Nanobody edits against a DinB-like protein

The starting design is a 118-residue nanobody that lies across a mostly helical face of its target, a DinB-like domain-containing protein from Actinomycetota. All structures and outcomes here are predictions, with no measured affinity behind them.

Target sequence: MYDLTRATDVASLATEHAVEYADLLLTDSPKLRQRPAPEVWSPLEYACHMRDVLFVQRERALAARRWDTPEATPMGRDERVEHDGYADQRPSDVGRQLRDAAQLFANVLDRLKDEDWERTLIYSFPQRQERSVRWLALHTLHELRHHLRDMHLQLDS

Starting nanobody: QVQLVESGGGLVQPGGSLRLSCAASGFTLSKYLVNWYRQVPGQGLEWVTSIFTDGFTLYADSVKGRFTVSRDNPKSTVSLQMNSLKPEDTGVYYCMARSVRNIRLRHWGQGTQVTVSS

Modelled complex:
């Protein structure tokens, strides 16, 4: 599925994608906060989600450096939407926070030694499976790309 | 002087093809994400496609499968190949280069007219 040889590109690409998220969040549009359907997040909620994914993935990468095959427990994606009040957050704050989260994630990736990339963690989604740090990085980029498309389509609808 | 210039627009029959070009001068396009937008008569500005510095692309549903964006970093150009053109594709097409280092730094082209007429 992922080309694991491309994992070292993720640090720079994650920061590049964060810039596009932050720019879309500067859009003066009520659509930023509108869910197109009850079970489909708004652009702002997707951006909050990706900010938090970047923080969580950073911690998972750090844990894989410290411990042999640690557990990456589920982040509670649906609970966070309500518990952290995603819909109420300010788009400009989220944009800044998302860029900072990407930079922090990139810093961890840029400092991995060759052997660190091969270390593993138990990833819970979609099912519990052992994954390398290479996979974790590429999966994070995949999620950034997936939800950026969601944001573009909703803001242009 | 920093410029971003579109070219390749024109009049074409439905089902035809055009290739738009977006050329940068005074800056290096390889460090920029490039978006294409169009202004369709009677409508606002519509996002068409994005191309990232590594060549990753996103497309609006209305053009997916018909349009292909590509970049040639040594030549500082981005191209938009438009196939199977429809009358609803008529509009002024703009490229916009966005700096990944400075979110507020954007370079817009002047636009190029595409007319699809039966």
């Amino acid at each position: 599925m992922y080309d694991l040889t491309r994992a070292t590109d993720v640090a720079s690409l994650a920061t590049e994608h964060a810039v596009e998220y932050a720019d879309l969040l500067l859009t003066d549009s009520p659509k930023l906060r509108q869910r197109p359907a009850p079970e489909v997040w708004s652009p702002l909620e997707y951006a909050c989600h990706m900010r938090d994914v970047l923080f969580v993935q950073r911690e998972r990468a750090l844990a894989a450096r410290r411990w042999d095959t640690p557990e990456a427990t589920p982040m509670g994606r649906d609970e966070r939407v309500e518990h952290d009040g995603y819909a109420d957050q300010r788009p400009s704050d989220v944009g800044r926070q998302l860029r900072d989260a990407a930079q922090l994630f990139a810093n961890v990736l840029d400092r991995l030694k060759d052997e660190d990339w091969e270390r593993t963690l138990i990833y819970s989604f979609p099912q519990r499976q052992e994954r390398s740090v290479r996979w974790l990085a590429l999966h994070t980029l995949h999620e950034l790309r997936h939800h950026l498309r969601d944001m573009h389509l909703q803001l242009d609808s | 002087q920093v410029q971003l210039v579109e070219s390749g627009g024109g009049l074409v029959q439905p089902g035809g093809s055009l290739r738009l070009s977006c050329a940068a001068s005074g800056f290096t396009l390889s460090k920029y994400l490039v978006n294409w937008y169009r202004q369709v008569p009677g409508q606002g500005l519509e996002w068409v496609t994005s191309i990232f510095t590594d060549g990753f692309t996103l497309y609006a549903d209305s053009v997916k499968g018909r349009f292909t964006v590509s970049r040639d970093n040594p030549k500082s150009t981005v191209s938009l190949q438009m196939n199977s053109l429809k009358p609803e594709d008529t509009g002024v097409y703009y490229c916009m280069a966005r700096s990944v280092r400075n979110i507020r730094l954007r370079h817009w082209g002047q636009g190029t007219q595409v007319t699809v007429s039966s």

Numbering runs sequentially along each chain and follows no antibody scheme. The binder's CDR3 covers the target's E16, V19, E20 and D23, with R98 salt-bridged to E20 and D23, and R106 to D23. From CDR1, L33 rests against E20. CDR2 spans two helical stretches: F52 touches the target's E16, H17 and L148, T53 hydrogen-bonds to E16, and D54 pairs with R145. The framework's W47 reaches the target's H152 and D156.

Each step edits the baseline, the best design so far, and is judged against it. Edited positions are always the binder's.

1. S to H at position 50 and F to V at position 52, both in CDR2, give a poorer predicted binder. S50 only grazes the target's H152, whereas histidine reaches E20 and L148. Valine keeps the phenylalanine's contacts with the target's E16 and H17 but loses L148. Giving up a ring that spans both helical stretches may be the cost, though the edits cannot be separated.

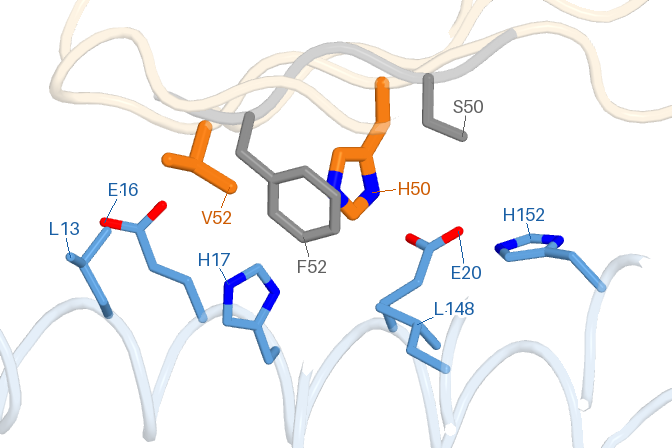
The edits at positions 50 and 52 among target E16, H17, E20, L148 and H152, with old side chains gray, new ones orange and target residues blue. In every panel, a dashed line is a polar contact in that particular model; some don't hold up in repeat predictions, and the text doesn't count them.

2. With R to K at position 106, in CDR3, the design is a better predicted binder and becomes the baseline. Lysine keeps the salt bridge to the target's D23, and the binder's N35 gains a hydrogen bond to the target's E20. The charge is unchanged, so the benefit may come from the smaller head group letting the neighboring interface settle.

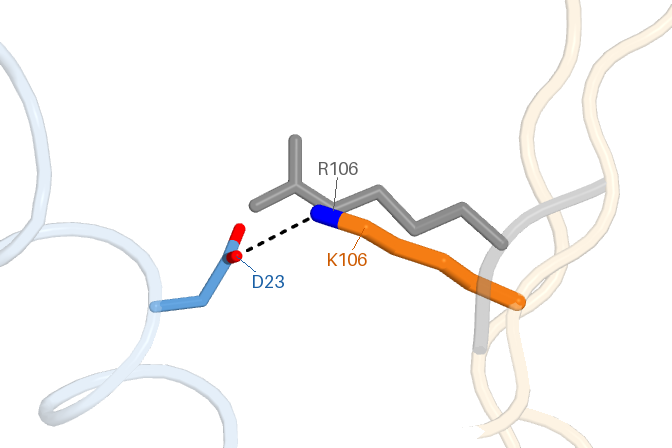
R to K at position 106, beside target D23.

3. L to F at position 33, in CDR1, and T to N at position 53, in CDR2, make a far poorer predicted binder. In the baseline, L33 lies against the target's E20, and T53 holds E16 through hydrogen bonds that include one from the backbone. The variant cannot be placed reliably, so its contacts are unknown. Crowding by the ring or a disturbed grip on E16 could each be responsible.

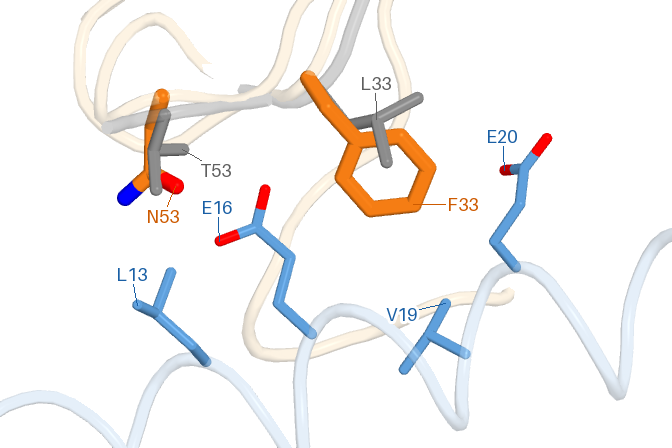
The edits at positions 33 and 53, laid onto the earlier pose near target E16, V19 and E20.

4. F to Y at position 52 yields a better predicted binder, and the tyrosine is carried forward. The ring still touches the target's E16, H17 and L148, and the residue now also contacts E20 and hydrogen-bonds to it. The binder's Y59 gains a backbone hydrogen bond to the target's R149, and I103 reaches D23, although D61 leaves L153. The added hydroxyl seems to give an acidic group a partner without sacrificing the ring's packing.

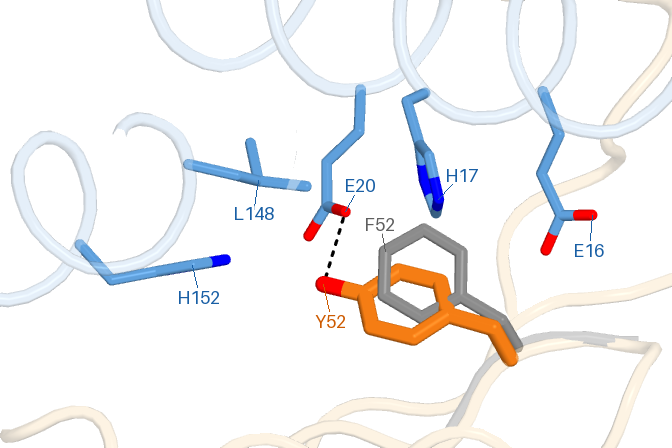
F to Y at position 52, among target E16, H17, E20 and L148.

5. Two CDR3 edits, V to N at position 100 and K to H at position 106, leave a much poorer predicted binder. Asparagine touches the target's E16 as valine does, but histidine loses the salt bridge to D23 and finds no lasting partner. The binder's W47 also lets go of the target's L153, and the Y59 bond to R149 disappears. Shorter and mostly uncharged, histidine is a plausible culprit, but the asparagine may contribute.

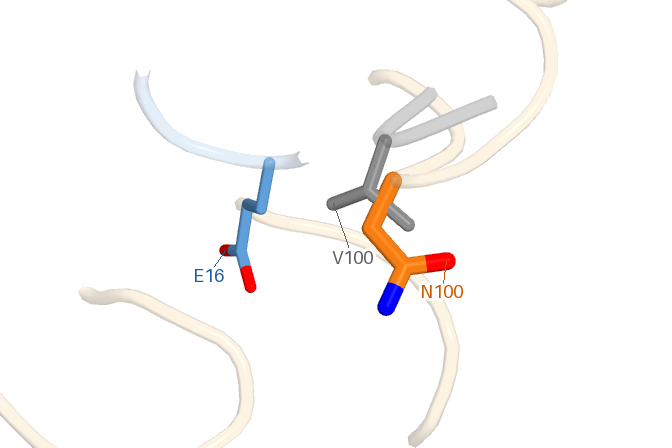
V to N at position 100, next to target E16.

6. I to A at position 103, in CDR3, produces a poorer predicted binder. Isoleucine covers the target's V19, A22 and D23, while alanine reaches only V19, and the binder's Y59 loses its bond to R149. In this baseline, trimming the side chain appears to give up packing with nothing in return.

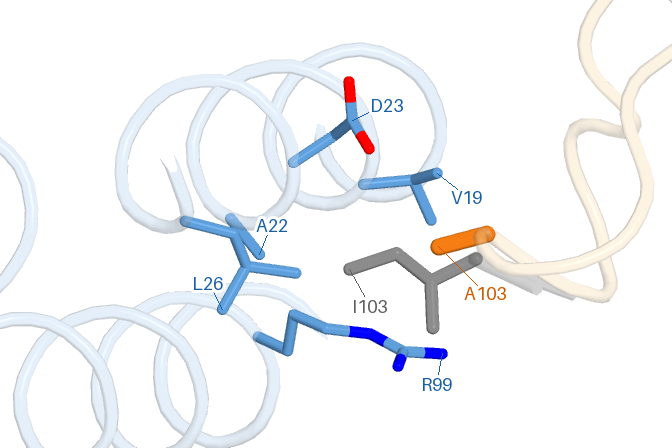
I to A at position 103, facing target V19, A22 and D23.

7. S to D at position 99 and K to R at position 106, both in CDR3, result in a far poorer predicted binder. Serine brushes the target's V19 and lysine pairs with D23, but neither replacement holds a contact. The nanobody shifts, with its S50 now bonding to the target's E20 while Y52 leaves L148 and Y59 leaves R149. An extra negative charge may be unwelcome near this acidic helix, though step 2 also casts suspicion on the arginine.

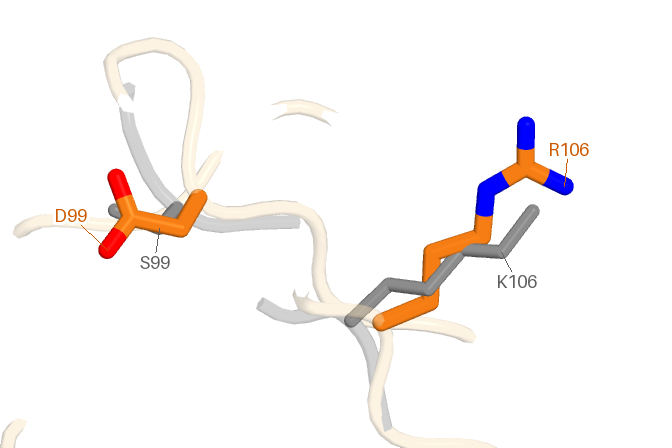
The edits at positions 99 and 106, with the old binder laid onto the new pose and no target residue close enough to draw.

8. After N to D at position 102, in CDR3, the design is a far poorer predicted binder. Neither residue makes a lasting contact with the target, so direct contacts do not explain this. Elsewhere, the binder's Y52 loses its hydrogen bond to the target's E20, and W47 loses L153. Longer-range repulsion from the acidic helix or a change in loop shape might be at work.

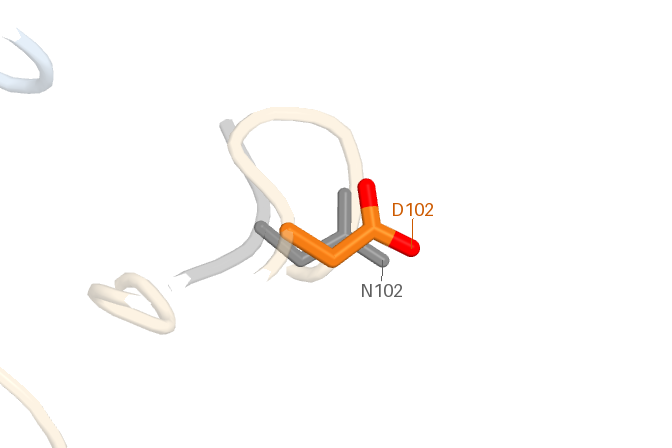
N to D at position 102, with no target residue close enough to draw.

9. R to N at position 98, in CDR3, also makes a much poorer predicted binder. The baseline's arginine lies along the target's V19 and D23 and forms a salt bridge with D23, whereas the variant has no dependable placement. Asparagine is short, neutral and polar, so it probably replaces neither the charge nor the nonpolar part of the arginine.

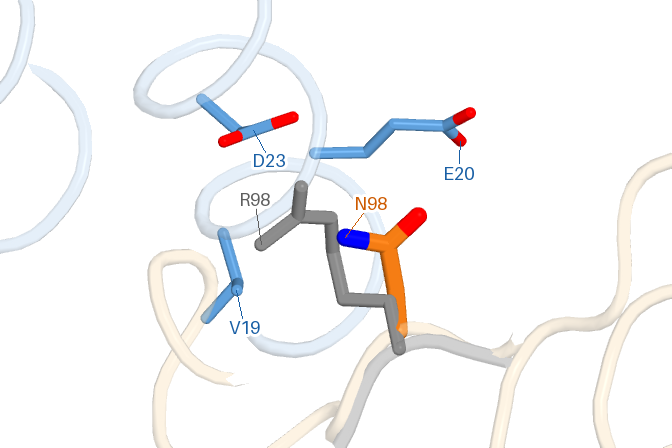
R to N at position 98, laid onto the earlier pose by target V19, E20 and D23.

10. Pairing I to V at position 103 with K to R at position 106 gives a far poorer predicted binder. Valine still touches the target's V19, A22 and D23, and arginine keeps the D23 salt bridge. The evident loss is the bond from the binder's Y59 to the target's R149, and the local contacts do little to explain so large a drop. The result agrees with step 2 in favoring lysine, without isolating it.

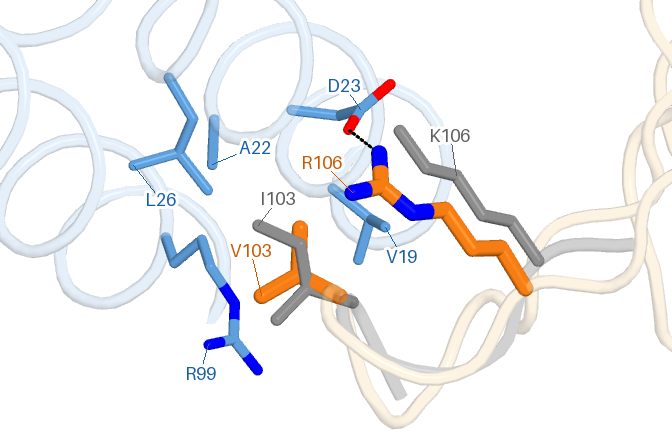
The edits at positions 103 and 106, near target V19, A22 and D23.

11. With R to L at position 98, the design is a poorer predicted binder. Leucine gives up the salt bridge to the target's D23 but lies against V19, E20 and D23. The binder's E46 picks up the target's D156, while Y59 loses R149. The drop is smaller than with asparagine, which suggests that nonpolar bulk does part of the job here.

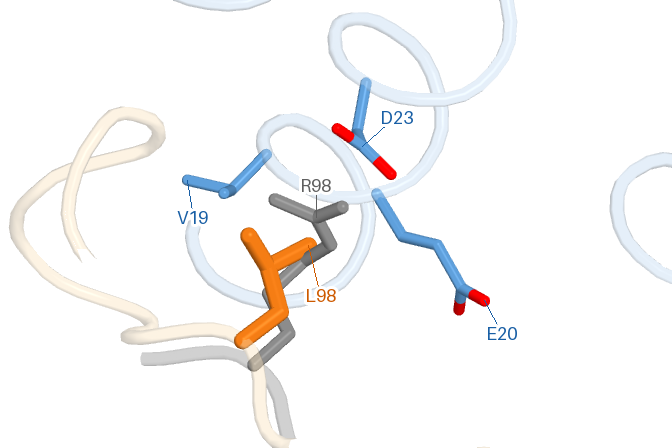
R to L at position 98, against target V19, E20 and D23.

12. D to S at position 54, in CDR2, and I to T at position 103 make a far poorer predicted binder. The edits remove the aspartate that touches the target's L13 and pairs with R145, and put a polar group where isoleucine covers V19 and A22. No trustworthy arrangement of the complex emerges, and either edit could be the cause.

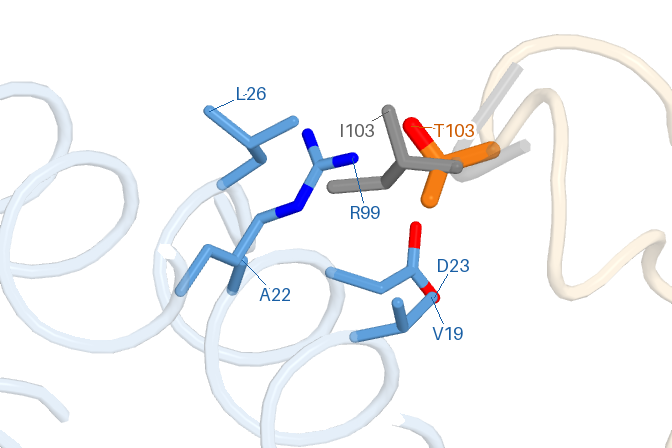
I to T at position 103, by target V19, A22 and D23.

13. On its own, D to Q at position 54 gives a much poorer predicted binder. Glutamine keeps the contact with the target's L13 but, being neutral, forms no salt bridge with R145. The binder's Y52 loses its hydrogen bond to the target's E20, and L58 and Y59 both leave R149. A new salt bridge from the binder's R98 to E20 does not compensate. This points to the pairing with R145 as an anchor for CDR2.

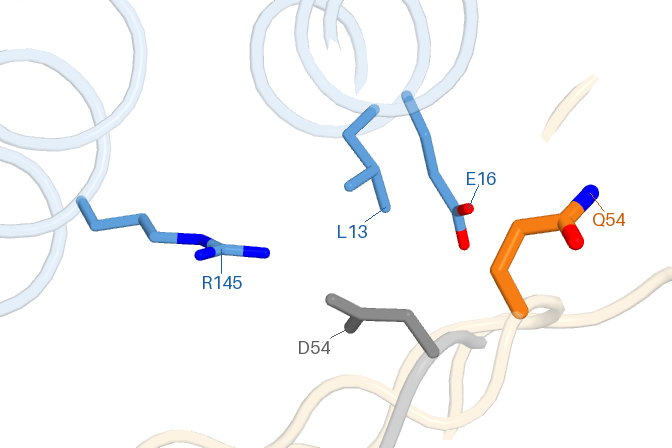
D to Q at position 54, near target L13, E16 and R145.

14. Y to H at position 52 leaves a far poorer predicted binder. Histidine still touches the target's E16 and H17 and hydrogen-bonds to H17 and E20, but it loses tyrosine's packing against E20 and L148. The binder's N35 no longer bonds to E20, and its D54 ends up near the like-charged E16 of the target. Hydrogen bonding alone appears insufficient without the larger ring's reach.

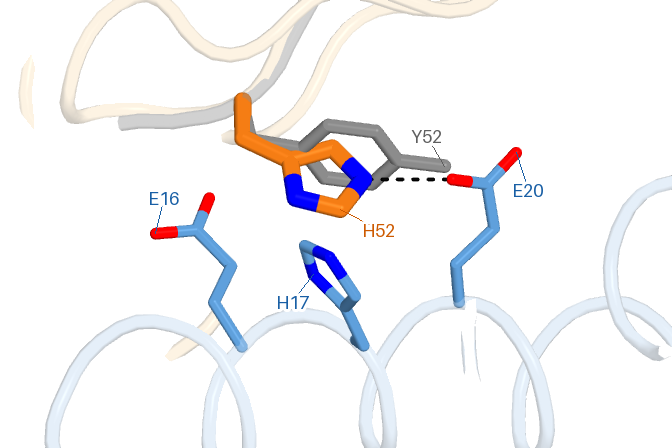
Y to H at position 52, with the old binder laid onto the new pose by target E16, H17 and E20.

15. A far poorer predicted binder follows from L to I at position 33. Leucine rests on the target's E20, whereas isoleucine touches E16 instead. The binder's N35 and Y52 both lose their hydrogen bonds to E20, which now pairs with R98, and Y59 loses R149. The two side chains are the same size, so branching nearer the backbone probably disturbs the fit around E20.

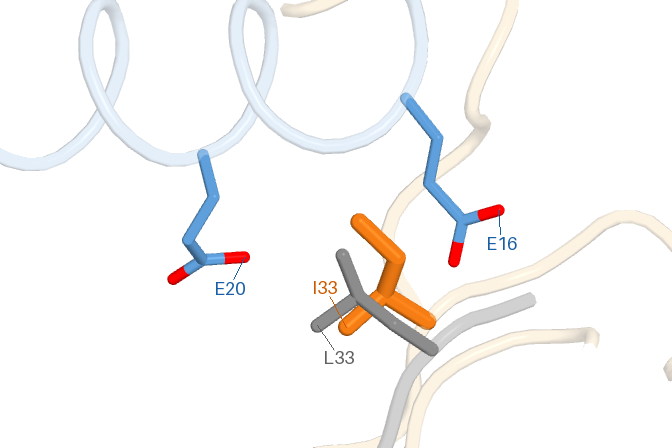
L to I at position 33, beside target E16 and E20.

16. D to T at position 54 with K to R at position 106 is a much poorer predicted binder. The baseline uses these positions for salt bridges to the target's R145 and D23 respectively, and the variant's placement is too uncertain to read. Threonine cannot supply the negative charge, which fits step 13, but the arginine may share the blame.

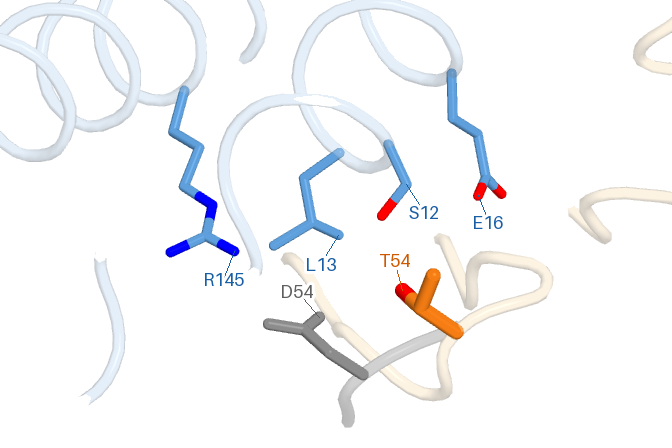
D to T at position 54, near target L13, E16 and R145.

17. Y to F at position 52 and D to G at position 54 yield a far poorer predicted binder. Phenylalanine keeps the ring's contacts but cannot hydrogen-bond to the target's E20. Glycine gives up the target's L13 and R145 and only skims E16. Steps 4 and 13 suggest that both losses matter.

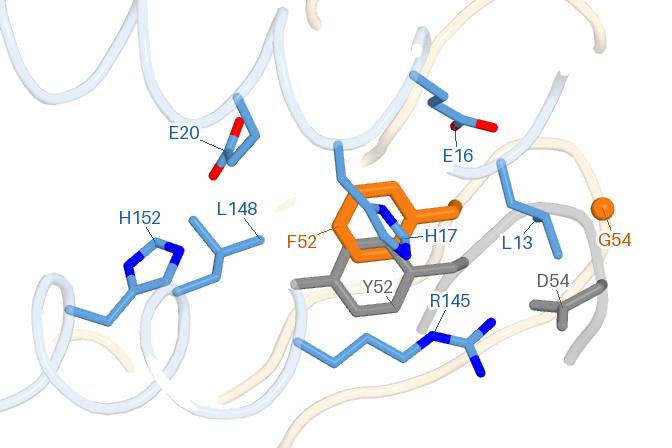
The edits at positions 52 and 54, among target L13, E16, H17, E20, R145 and L148.

18. R to L at position 98 together with I to A at position 103 gives a far better predicted binder, which becomes the baseline. Leucine lies on the target's V19 and D23 without arginine's salt bridge, and alanine withdraws from A22 and D23, just grazing V19 and the target's R99. The binder's K106 now rests against D23 as well as pairing with it. In the framework, L45 gains a backbone-to-backbone hydrogen bond with the target's S157, and E46 touches D156. The Y59 bond to R149, lost with either edit alone, survives. Since each edit is unfavorable singly, the gain belongs to the pair. Perhaps the small alanine leaves room for the branched leucine to settle, letting the whole nanobody sit more snugly.

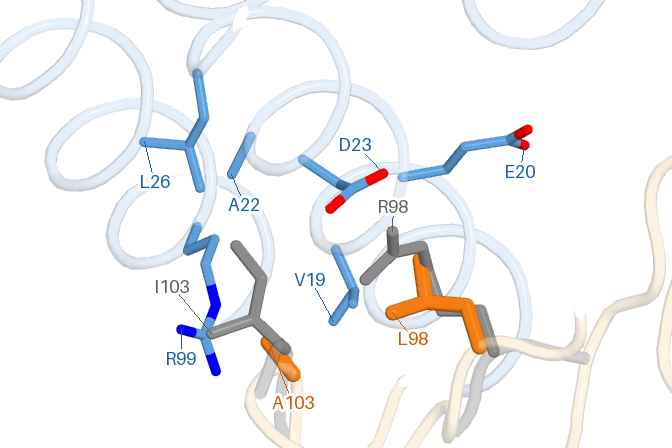
The edits at positions 98 and 103, facing target V19, A22, D23 and R99.

The design from step 18 is the best overall, and a far better predicted binder than the start. It carries Y52, L98, A103 and K106.

Final nanobody: QVQLVESGGGLVQPGGSLRLSCAASGFTLSKYLVNWYRQVPGQGLEWVTSIYTDGFTLYADSVKGRFTVSRDNPKSTVSLQMNSLKPEDTGVYYCMALSVRNARLKHWGQGTQVTVSS

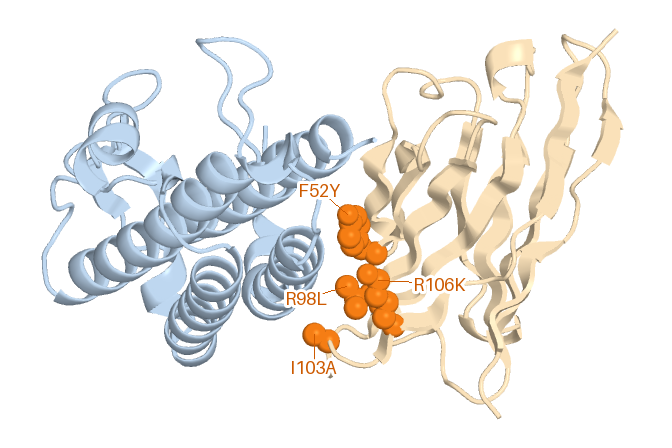
The final complex, with the target pale blue, the binder pale orange and side chains that differ from the start as orange spheres.

Against this target, the predictions favor a close fit around its E20, with the binder's L33 against it, N35 hydrogen-bonded to it, and a tyrosine at 52 that bonds to it while reaching L148. On the charged patches, they favor aspartate at binder position 54 for the target's R145, and lysine at 106 for D23. Over the target's V19, they prefer leucine at binder position 98 with alanine at 103, introduced together. The final model also relies on the binder's T53 at the target's E16, Y59 and D61 at R149, and L45 and W47 toward the target's C-terminus, though none of these is edited alone.

The predictions disfavor neutral residues at binder position 54, smaller side chains at 52, isoleucine at 33, asparagine at 98, a return to arginine at 106, and added negative charge in CDR3, even where it makes no direct contact.